A nanobody against a Roadblock/LAMTOR2 domain

A glutamate stood out at this site, a negative charge on a strand right beside a phenylalanine, with isoleucines and leucines making up much of the surrounding surface. The target was a Roadblock/LAMTOR2 domain-containing protein, and the binder was a nanobody, numbered here sequentially along its chain. Nothing was assayed, and all the structures and effects on binding are a model's predictions.

Target sequence: MRETLIDFNDRLKRGVERVPGAVGGSLVGLDGIEIASYDTGEIDTAVMDAELASALSSALRSSNGMGAGRVQELILTSDGMTAVARTIGSEFFVCVLLRGDYSLGLARIEALRMGKEFEDSLI

Starting nanobody: EVQLQASGGGLVQAGGSLRLSCAASRSLSDFLRTGWYRQAPGKQRELVASITSDGTTTYPDSVKGRFAISRDNAENTVYLQMNSLKPEDTAVYYCNTIAKNSYGFWGQGTQVTVSS

The two are predicted to dock like this:
Amino acid sequence: MRETLIDFNDRLKRGVERVPGAVGGSLVGLDGIEIASYDTGEIDTAVMDAELASALSSALRSSNGMGAGRVQELILTSDGMTAVARTIGSEFFVCVLLRGDYSLGLARIEALRMGKEFEDSLI
Amino acid sequence: EVQLQASGGGLVQAGGSLRLSCAASRSLSDFLRTGWYRQAPGKQRELVASITSDGTTTYPDSVKGRFAISRDNAENTVYLQMNSLKPEDTAVYYCNTIAKNSYGFWGQGTQVTVSS
Repeated sequence: MRETLIDFNDRLKRGVERVPGAVGGSLVGLDGIEIASYDTGEIDTAVMDAELASALSSALRSSNGMGAGRVQELILTSDGMTAVARTIGSEFFVCVLLRGDYSLGLARIEALRMGKEFEDSLI
Repeated sequence: EVQLQASGGGLVQAGGSLRLSCAASRSLSDFLRTGWYRQAPGKQRELVASITSDGTTTYPDSVKGRFAISRDNAENTVYLQMNSLKPEDTAVYYCNTIAKNSYGFWGQGTQVTVSS
């Protein structure tokens, strides 16, 4: 039986701990405002969150211009890090940050799960 | 715990103006974001304006240029100035706040009716 209020920071911590290679996670507005976060001490989530919000906003405009509908997920794979961002409604996203040997599949699944949970709490 | 009181709704002719108020029980600096939403019968609730703690405002295209959100820190009140109102703006308007690491808080709605 479940009725517990969600602590967003704690939920992000549990999500990061479940995903091999995850070093951080955040719940962020598309305006770049970080609502909650967790990291392993290796990364500054606030900087990453602002840059991801900018990238996702650009992707949303591009997808709209292509007639492809609303972006659901953005994945950026770089030399030093991979970010998985999943949209939540029209105003937010959740992300998982990955380094080293990581499981992209589990990261995508966990971002989806957290996104649904956070949406129920935010809206 | 946050309490929000929305007011200022009413009946207005198309082309007219209304100003909605949302009084908060805490300092507005405690919130990351305050917003106004509306819900017409049979439709989903939609964002019509938001303002962040640093003053950044956001509007959907449907109201951009007609609606303006602002705040008065001394009165802990956020306003929605609605100009050039259309019958399509008829809805119940709600205010909401988001604080760090917390779910959203909602006020009771105020009815806005725009007659043609």

That glutamate, target E91, began with a salt bridge to R33 in the binder's CDR1, a hydrogen bond to framework Y37, and framework L47 alongside it. Binder L32 and I98 lay against target I35, while N101 in CDR3 hydrogen-bonded to the same residue, backbone to backbone. Each design was compared with the parent sequence, meaning the best one up to that point.

1. S102R replaced a CDR3 serine that only grazed target F8 and L122. The change likely disfavored complex formation, and the parent sequence was kept. The variant could not be placed reliably on the target, so its contacts were unknown. A bulky guanidinium group may have been awkward to fit at this edge of the loop.

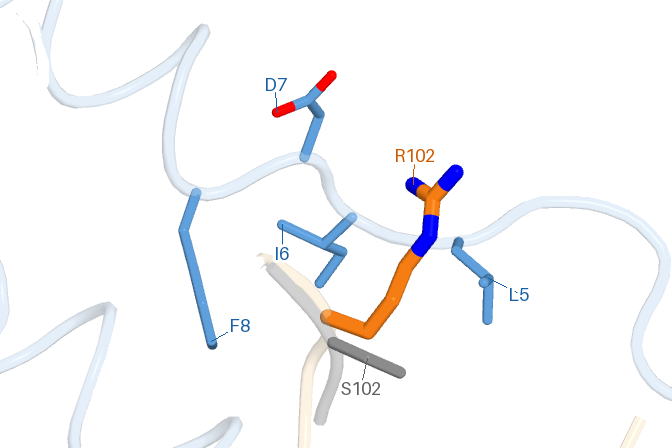
S102R is shown near target L5, I6, D7 and F8, with the old side chain gray, the new one orange and the target's residues blue. Here and below, any dashes link polar atoms that lie close in one sampled model; the discussion ignores those that don't recur across predictions.

2. L32S and Y103F were made together. In CDR1, L32 had rested against target I33 and I35, and in CDR3, Y103 against target L5 and S121. With both changes, the binder was predicted to grip far more loosely than the parent sequence, and neither was kept. No dependable binding mode emerged. Serine would offer the isoleucines little nonpolar surface, but the loss of the tyrosine hydroxyl could not be assessed separately.

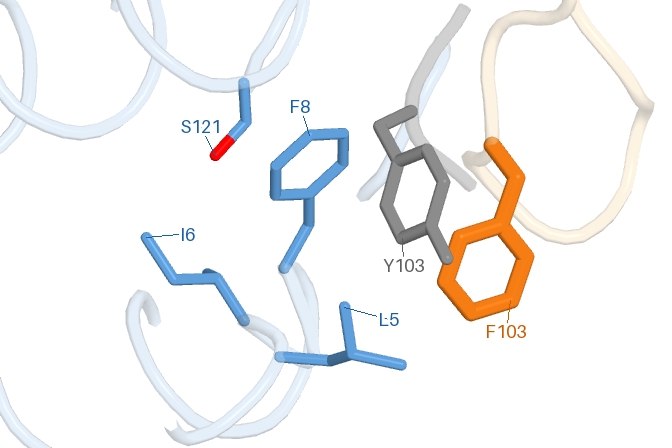
Y103F is shown near target L5, I6, F8 and S121, with the variant laid onto the earlier design's pose.

3. I98R and Y103P both altered CDR3, where I98 had sat against target I35 and F92, and Y103 against target L5 and S121. Predicted binding trailed that of the parent sequence by a wide margin, and the pair was dropped. The binder's position was left uncertain. A charge in a hydrophobic patch and a proline restricting the loop were both plausible causes.

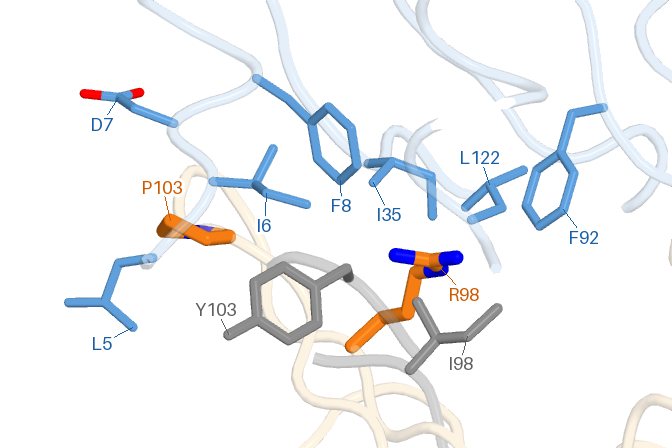
I98R and Y103P are shown with target L5, F8, I35, F92 and L122.

4. R33I and I98L replaced the arginine paired with target E91 and the isoleucine touching target I35 and F92. Relative to the parent sequence, they made the modelled interaction much weaker and were discarded. There was no trustworthy complex to inspect. Isoleucine cannot form a salt bridge, which seemed the likelier problem, although leucine's different branching might also have mattered.

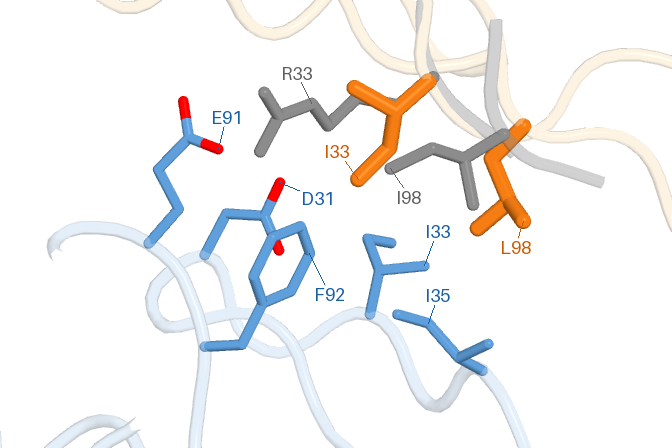
R33I and I98L are shown near target D31, I33, I35, E91 and F92, with the variant laid onto the earlier design's pose.

5. Y103A removed the ring that had leaned on target L5 and S121. In this variant the predicted association was stronger, and it became the parent sequence. The alanine still met target S121 but no longer pressed against L5. The contacts alone did not explain the gain; perhaps a small side chain let CDR3 settle more comfortably.

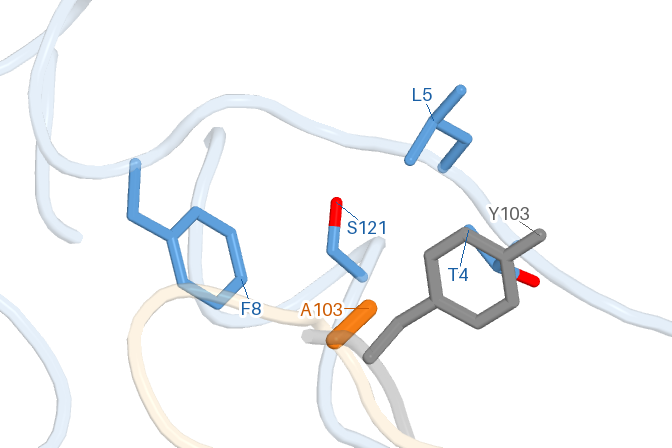
Y103A is shown with target T4, L5, F8 and S121.

6. S102K and G104A changed the CDR3 residues on either side of the new alanine. S102 had brushed target I6 and F8, and G104 had made no lasting contact. This design was expected to show much stronger binding than the parent sequence, and both changes were carried forward. K102 only skimmed target F8, and A104 lightly touched target S121 and L122, which seemed too little for so large a gain. Replacing glycine may have steadied the loop, but neither change was tested alone.

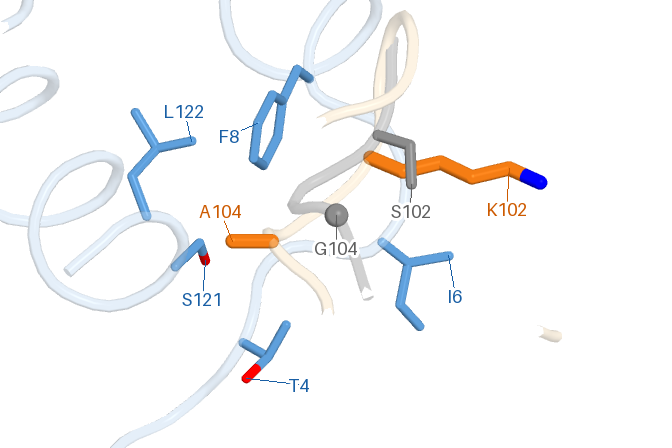
S102K and G104A are shown with target I6, F8, S121 and L122.

7. L32A shortened the CDR1 leucine that lay against target I35. It likely disfavored complex formation strongly, so the leucine stayed. The model found no convincing placement for the variant. A methyl group was probably too short to cover target I35, which suggested that L32S could have been enough to account for the loss in design 2.

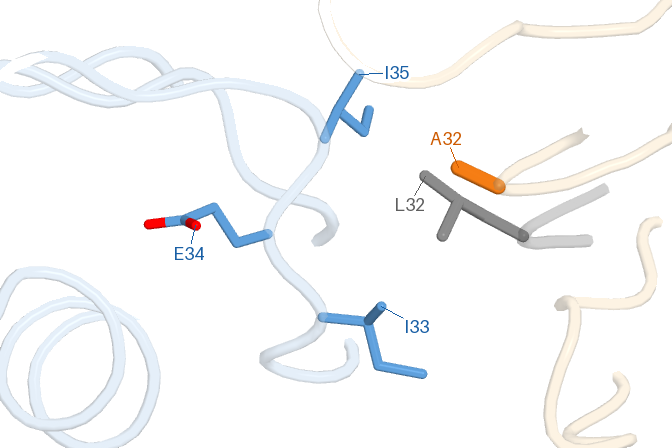
L32A is shown with target I33, E34 and I35.

8. R33F put an aromatic ring in place of the CDR1 arginine, which by then formed salt bridges with target D31 and E91 and rested on target F92. Once this change was made, the computed grip was far looser than that of the parent sequence, and it was not retained. How the variant would sit was unclear. Phenylalanine might suit the neighboring target ring, but it could not balance the carboxylates, so charge appeared to matter here.

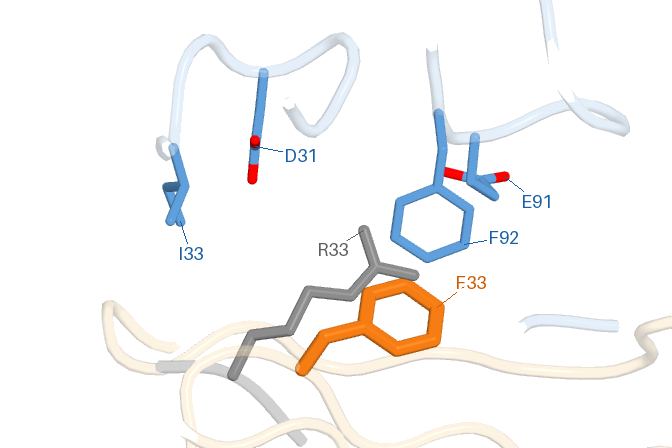
R33F is shown with target D31, I33, E91 and F92.

9. K102T exchanged the CDR3 lysine, in slight contact with target F8, for a short, neutral, polar residue. Predicted binding resembled that of the parent sequence, which stayed in place. Threonine made glancing contacts with target I6 and F8. Neither the length nor the charge of lysine seemed to be required.

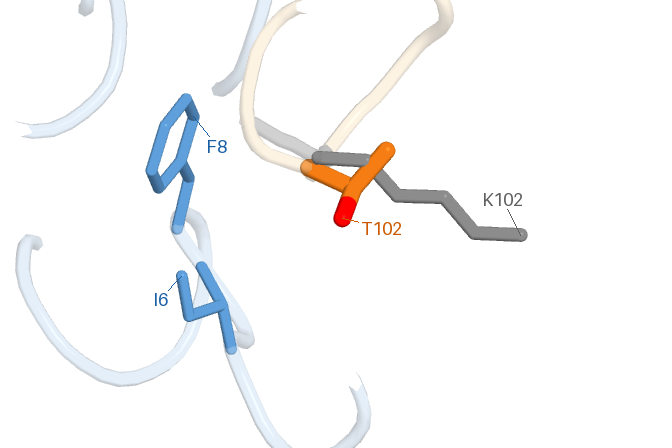
K102T is shown with target I6 and F8.

10. T34M lengthened a CDR1 side chain that had no persistent contact with the target. Relative to the parent sequence, the modelled interaction was neither stronger nor weaker, and the change was not adopted. Methionine also stayed clear of the target. Elsewhere, binder T52 came against target D31 and binder K100 formed a salt bridge with target E34, but these additions brought no evident benefit.

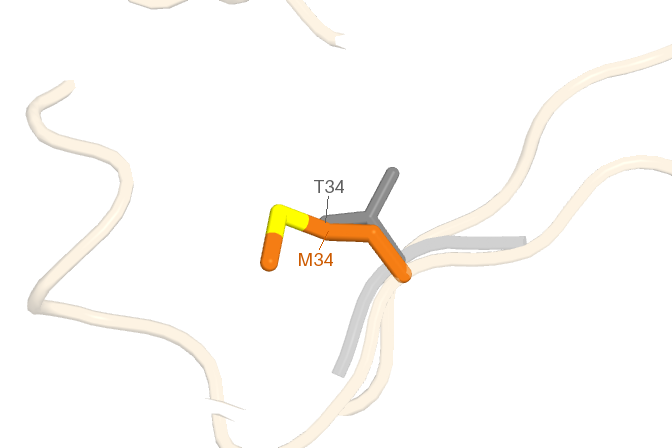
T34M is shown with no target residue close enough to be drawn.

11. N96D placed a negative charge at the base of CDR3, where the asparagine had just reached target L122. In this variant the predicted association was much weaker than in the parent sequence, so N96 was kept. No reliable arrangement of the complex was found. Since the two side chains are nearly the same size, the cost may have come from shielding a carboxylate from water near the leucine, or from losing an amide that supported the loop.

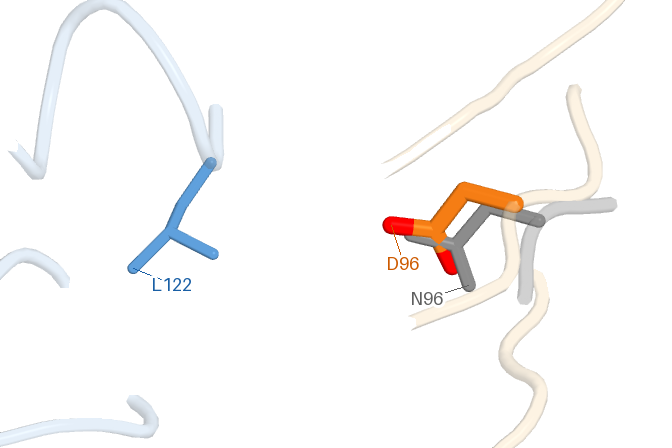
N96D is shown with target L122.

12. K102E reversed the charge on the CDR3 residue that skimmed target F8. The variant was expected to bind on par with the parent sequence, and lysine was retained. E102 made a backbone-to-backbone hydrogen bond with target F8, which did not involve its carboxylate. With lysine, threonine and glutamate faring alike, the side chain probably faced mostly solvent.

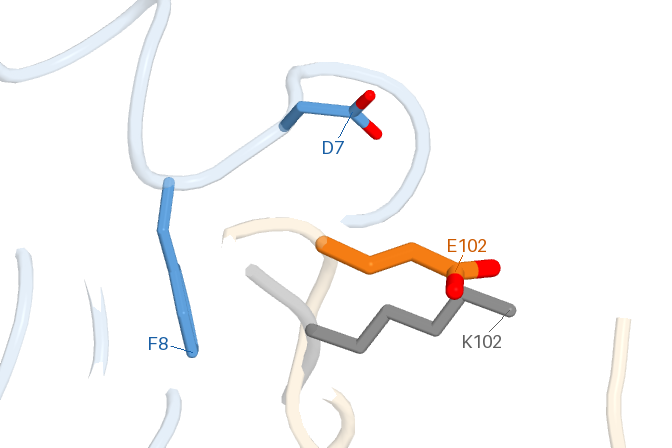
K102E is shown with target D7 and F8.

13. K100N and A103N introduced two asparagines into CDR3. K100 had lightly touched target E34 and I35, and A103 had done the same with target L5 and F8. Together the changes likely disfavored complex formation strongly, and both were dropped. N100 had no stable contact, N103 only brushed target T4, L5, I6 and F8, and binder N101 lost its backbone hydrogen bond to target I35. That loss suggested a displaced loop, though either change could have been responsible.

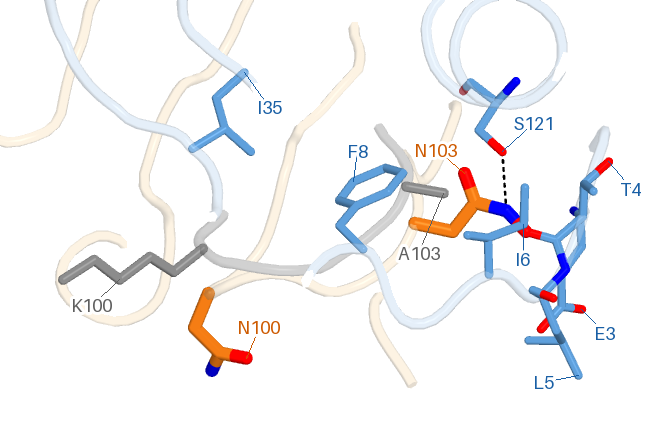
K100N and A103N are shown with target T4, L5, I6, F8 and I35.

14. K102L put a branched hydrophobic residue in place of the lysine that grazed target F8. With it, the binder was predicted to hold on far more loosely than the parent sequence, which was kept. The variant had no well-defined position, so contacts could not explain the loss. Leucine might have drawn the loop out of place by seeking burial, as the tolerated polar residues would not.

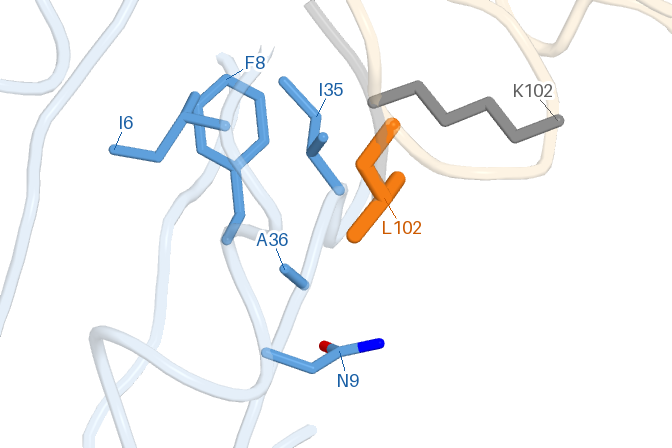
K102L is shown with target I6, F8, N9, I35 and A36.

15. L32I shifted the branch point of the CDR1 side chain resting on target I35. Predicted binding surpassed that of the parent sequence, and this design took its place. I32 kept the same partner, so the gain presumably came from a better fit or a steadier CDR1. Together with the alanine and serine variants, this pointed to a need for nonpolar bulk.

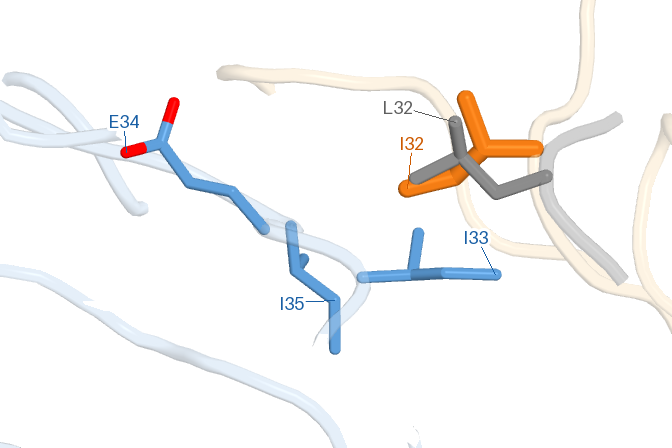
L32I is shown with target I33, E34 and I35.

16. K102R kept the positive charge at a position whose backbone was now hydrogen-bonded to that of target F8. Relative to the parent sequence, it made the computed interaction weaker, and lysine stayed. R102 preserved the backbone bond, so the contacts gave no explanation. As in design 1, the broad guanidinium group may have been harder to accommodate.

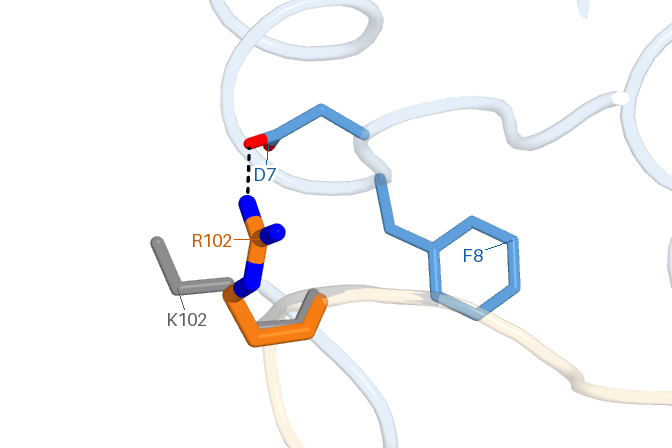
K102R is shown with target D7 and F8.

17. R33I, this time alone, replaced the arginine that formed a salt bridge with target D31 and lay against target F92. The predicted association was much weaker than in the parent sequence, and arginine was kept. The binder could not be positioned with any certainty. As with phenylalanine, a nonpolar side chain apparently could not stand in for the ion pair, and this change may have sufficed to explain design 4.

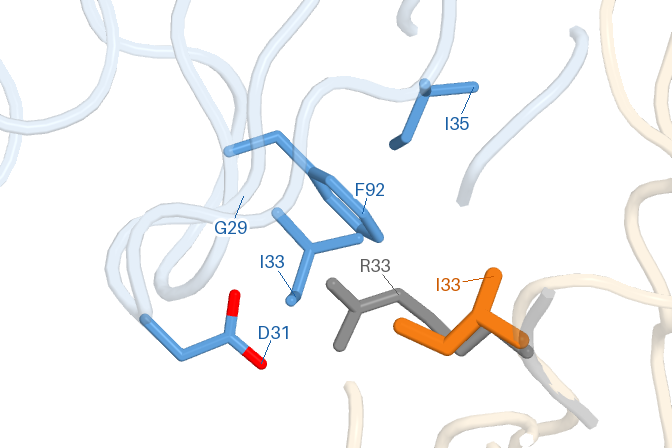
R33I is shown with target D31, I33, I35 and F92.

The best overall was design 15, carrying L32I, S102K, Y103A and G104A. It was predicted to bind far better than the starting nanobody, and its interface was modelled with confidence.

Best sequence: EVQLQASGGGLVQAGGSLRLSCAASRSLSDFIRTGWYRQAPGKQRELVASITSDGTTTYPDSVKGRFAISRDNAENTVYLQMNSLKPEDTAVYYCNTIAKNKAAFWGQGTQVTVSS

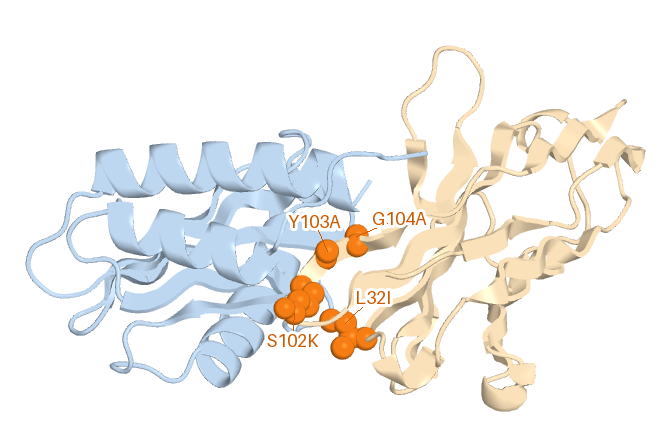
The whole final complex is shown with the target pale blue, the binder pale orange and the side chains that differ from the start as orange spheres.

The predictions favored a binder that covered the target's hydrophobic patch and answered the acidic residues beside it. That meant a branched nonpolar residue at binder position 32 against target I35, with isoleucine ahead of leucine, and arginine at 33 to pair with target D31 and lie on F92. Binder I98 met target I35, F92 and L122, though it was never changed alone. The framework also contributed, with Y37 and L47 at target E91 and W106 against target R2, L122 and I123, but these positions were not varied.

In CDR3, the favored arrangement had backbone hydrogen bonds from binder N101 to target I35 and from binder K102 to target F8. Position 102 accepted lysine, threonine or glutamate about equally. Alanine was preferred to tyrosine at 103, and alanine at 104 was favored as part of a pair with K102. The predictions argued against a small residue at binder position 32, a nonpolar one at 33, aspartate at 96, leucine or arginine at 102, and asparagines at 100 and 103 together.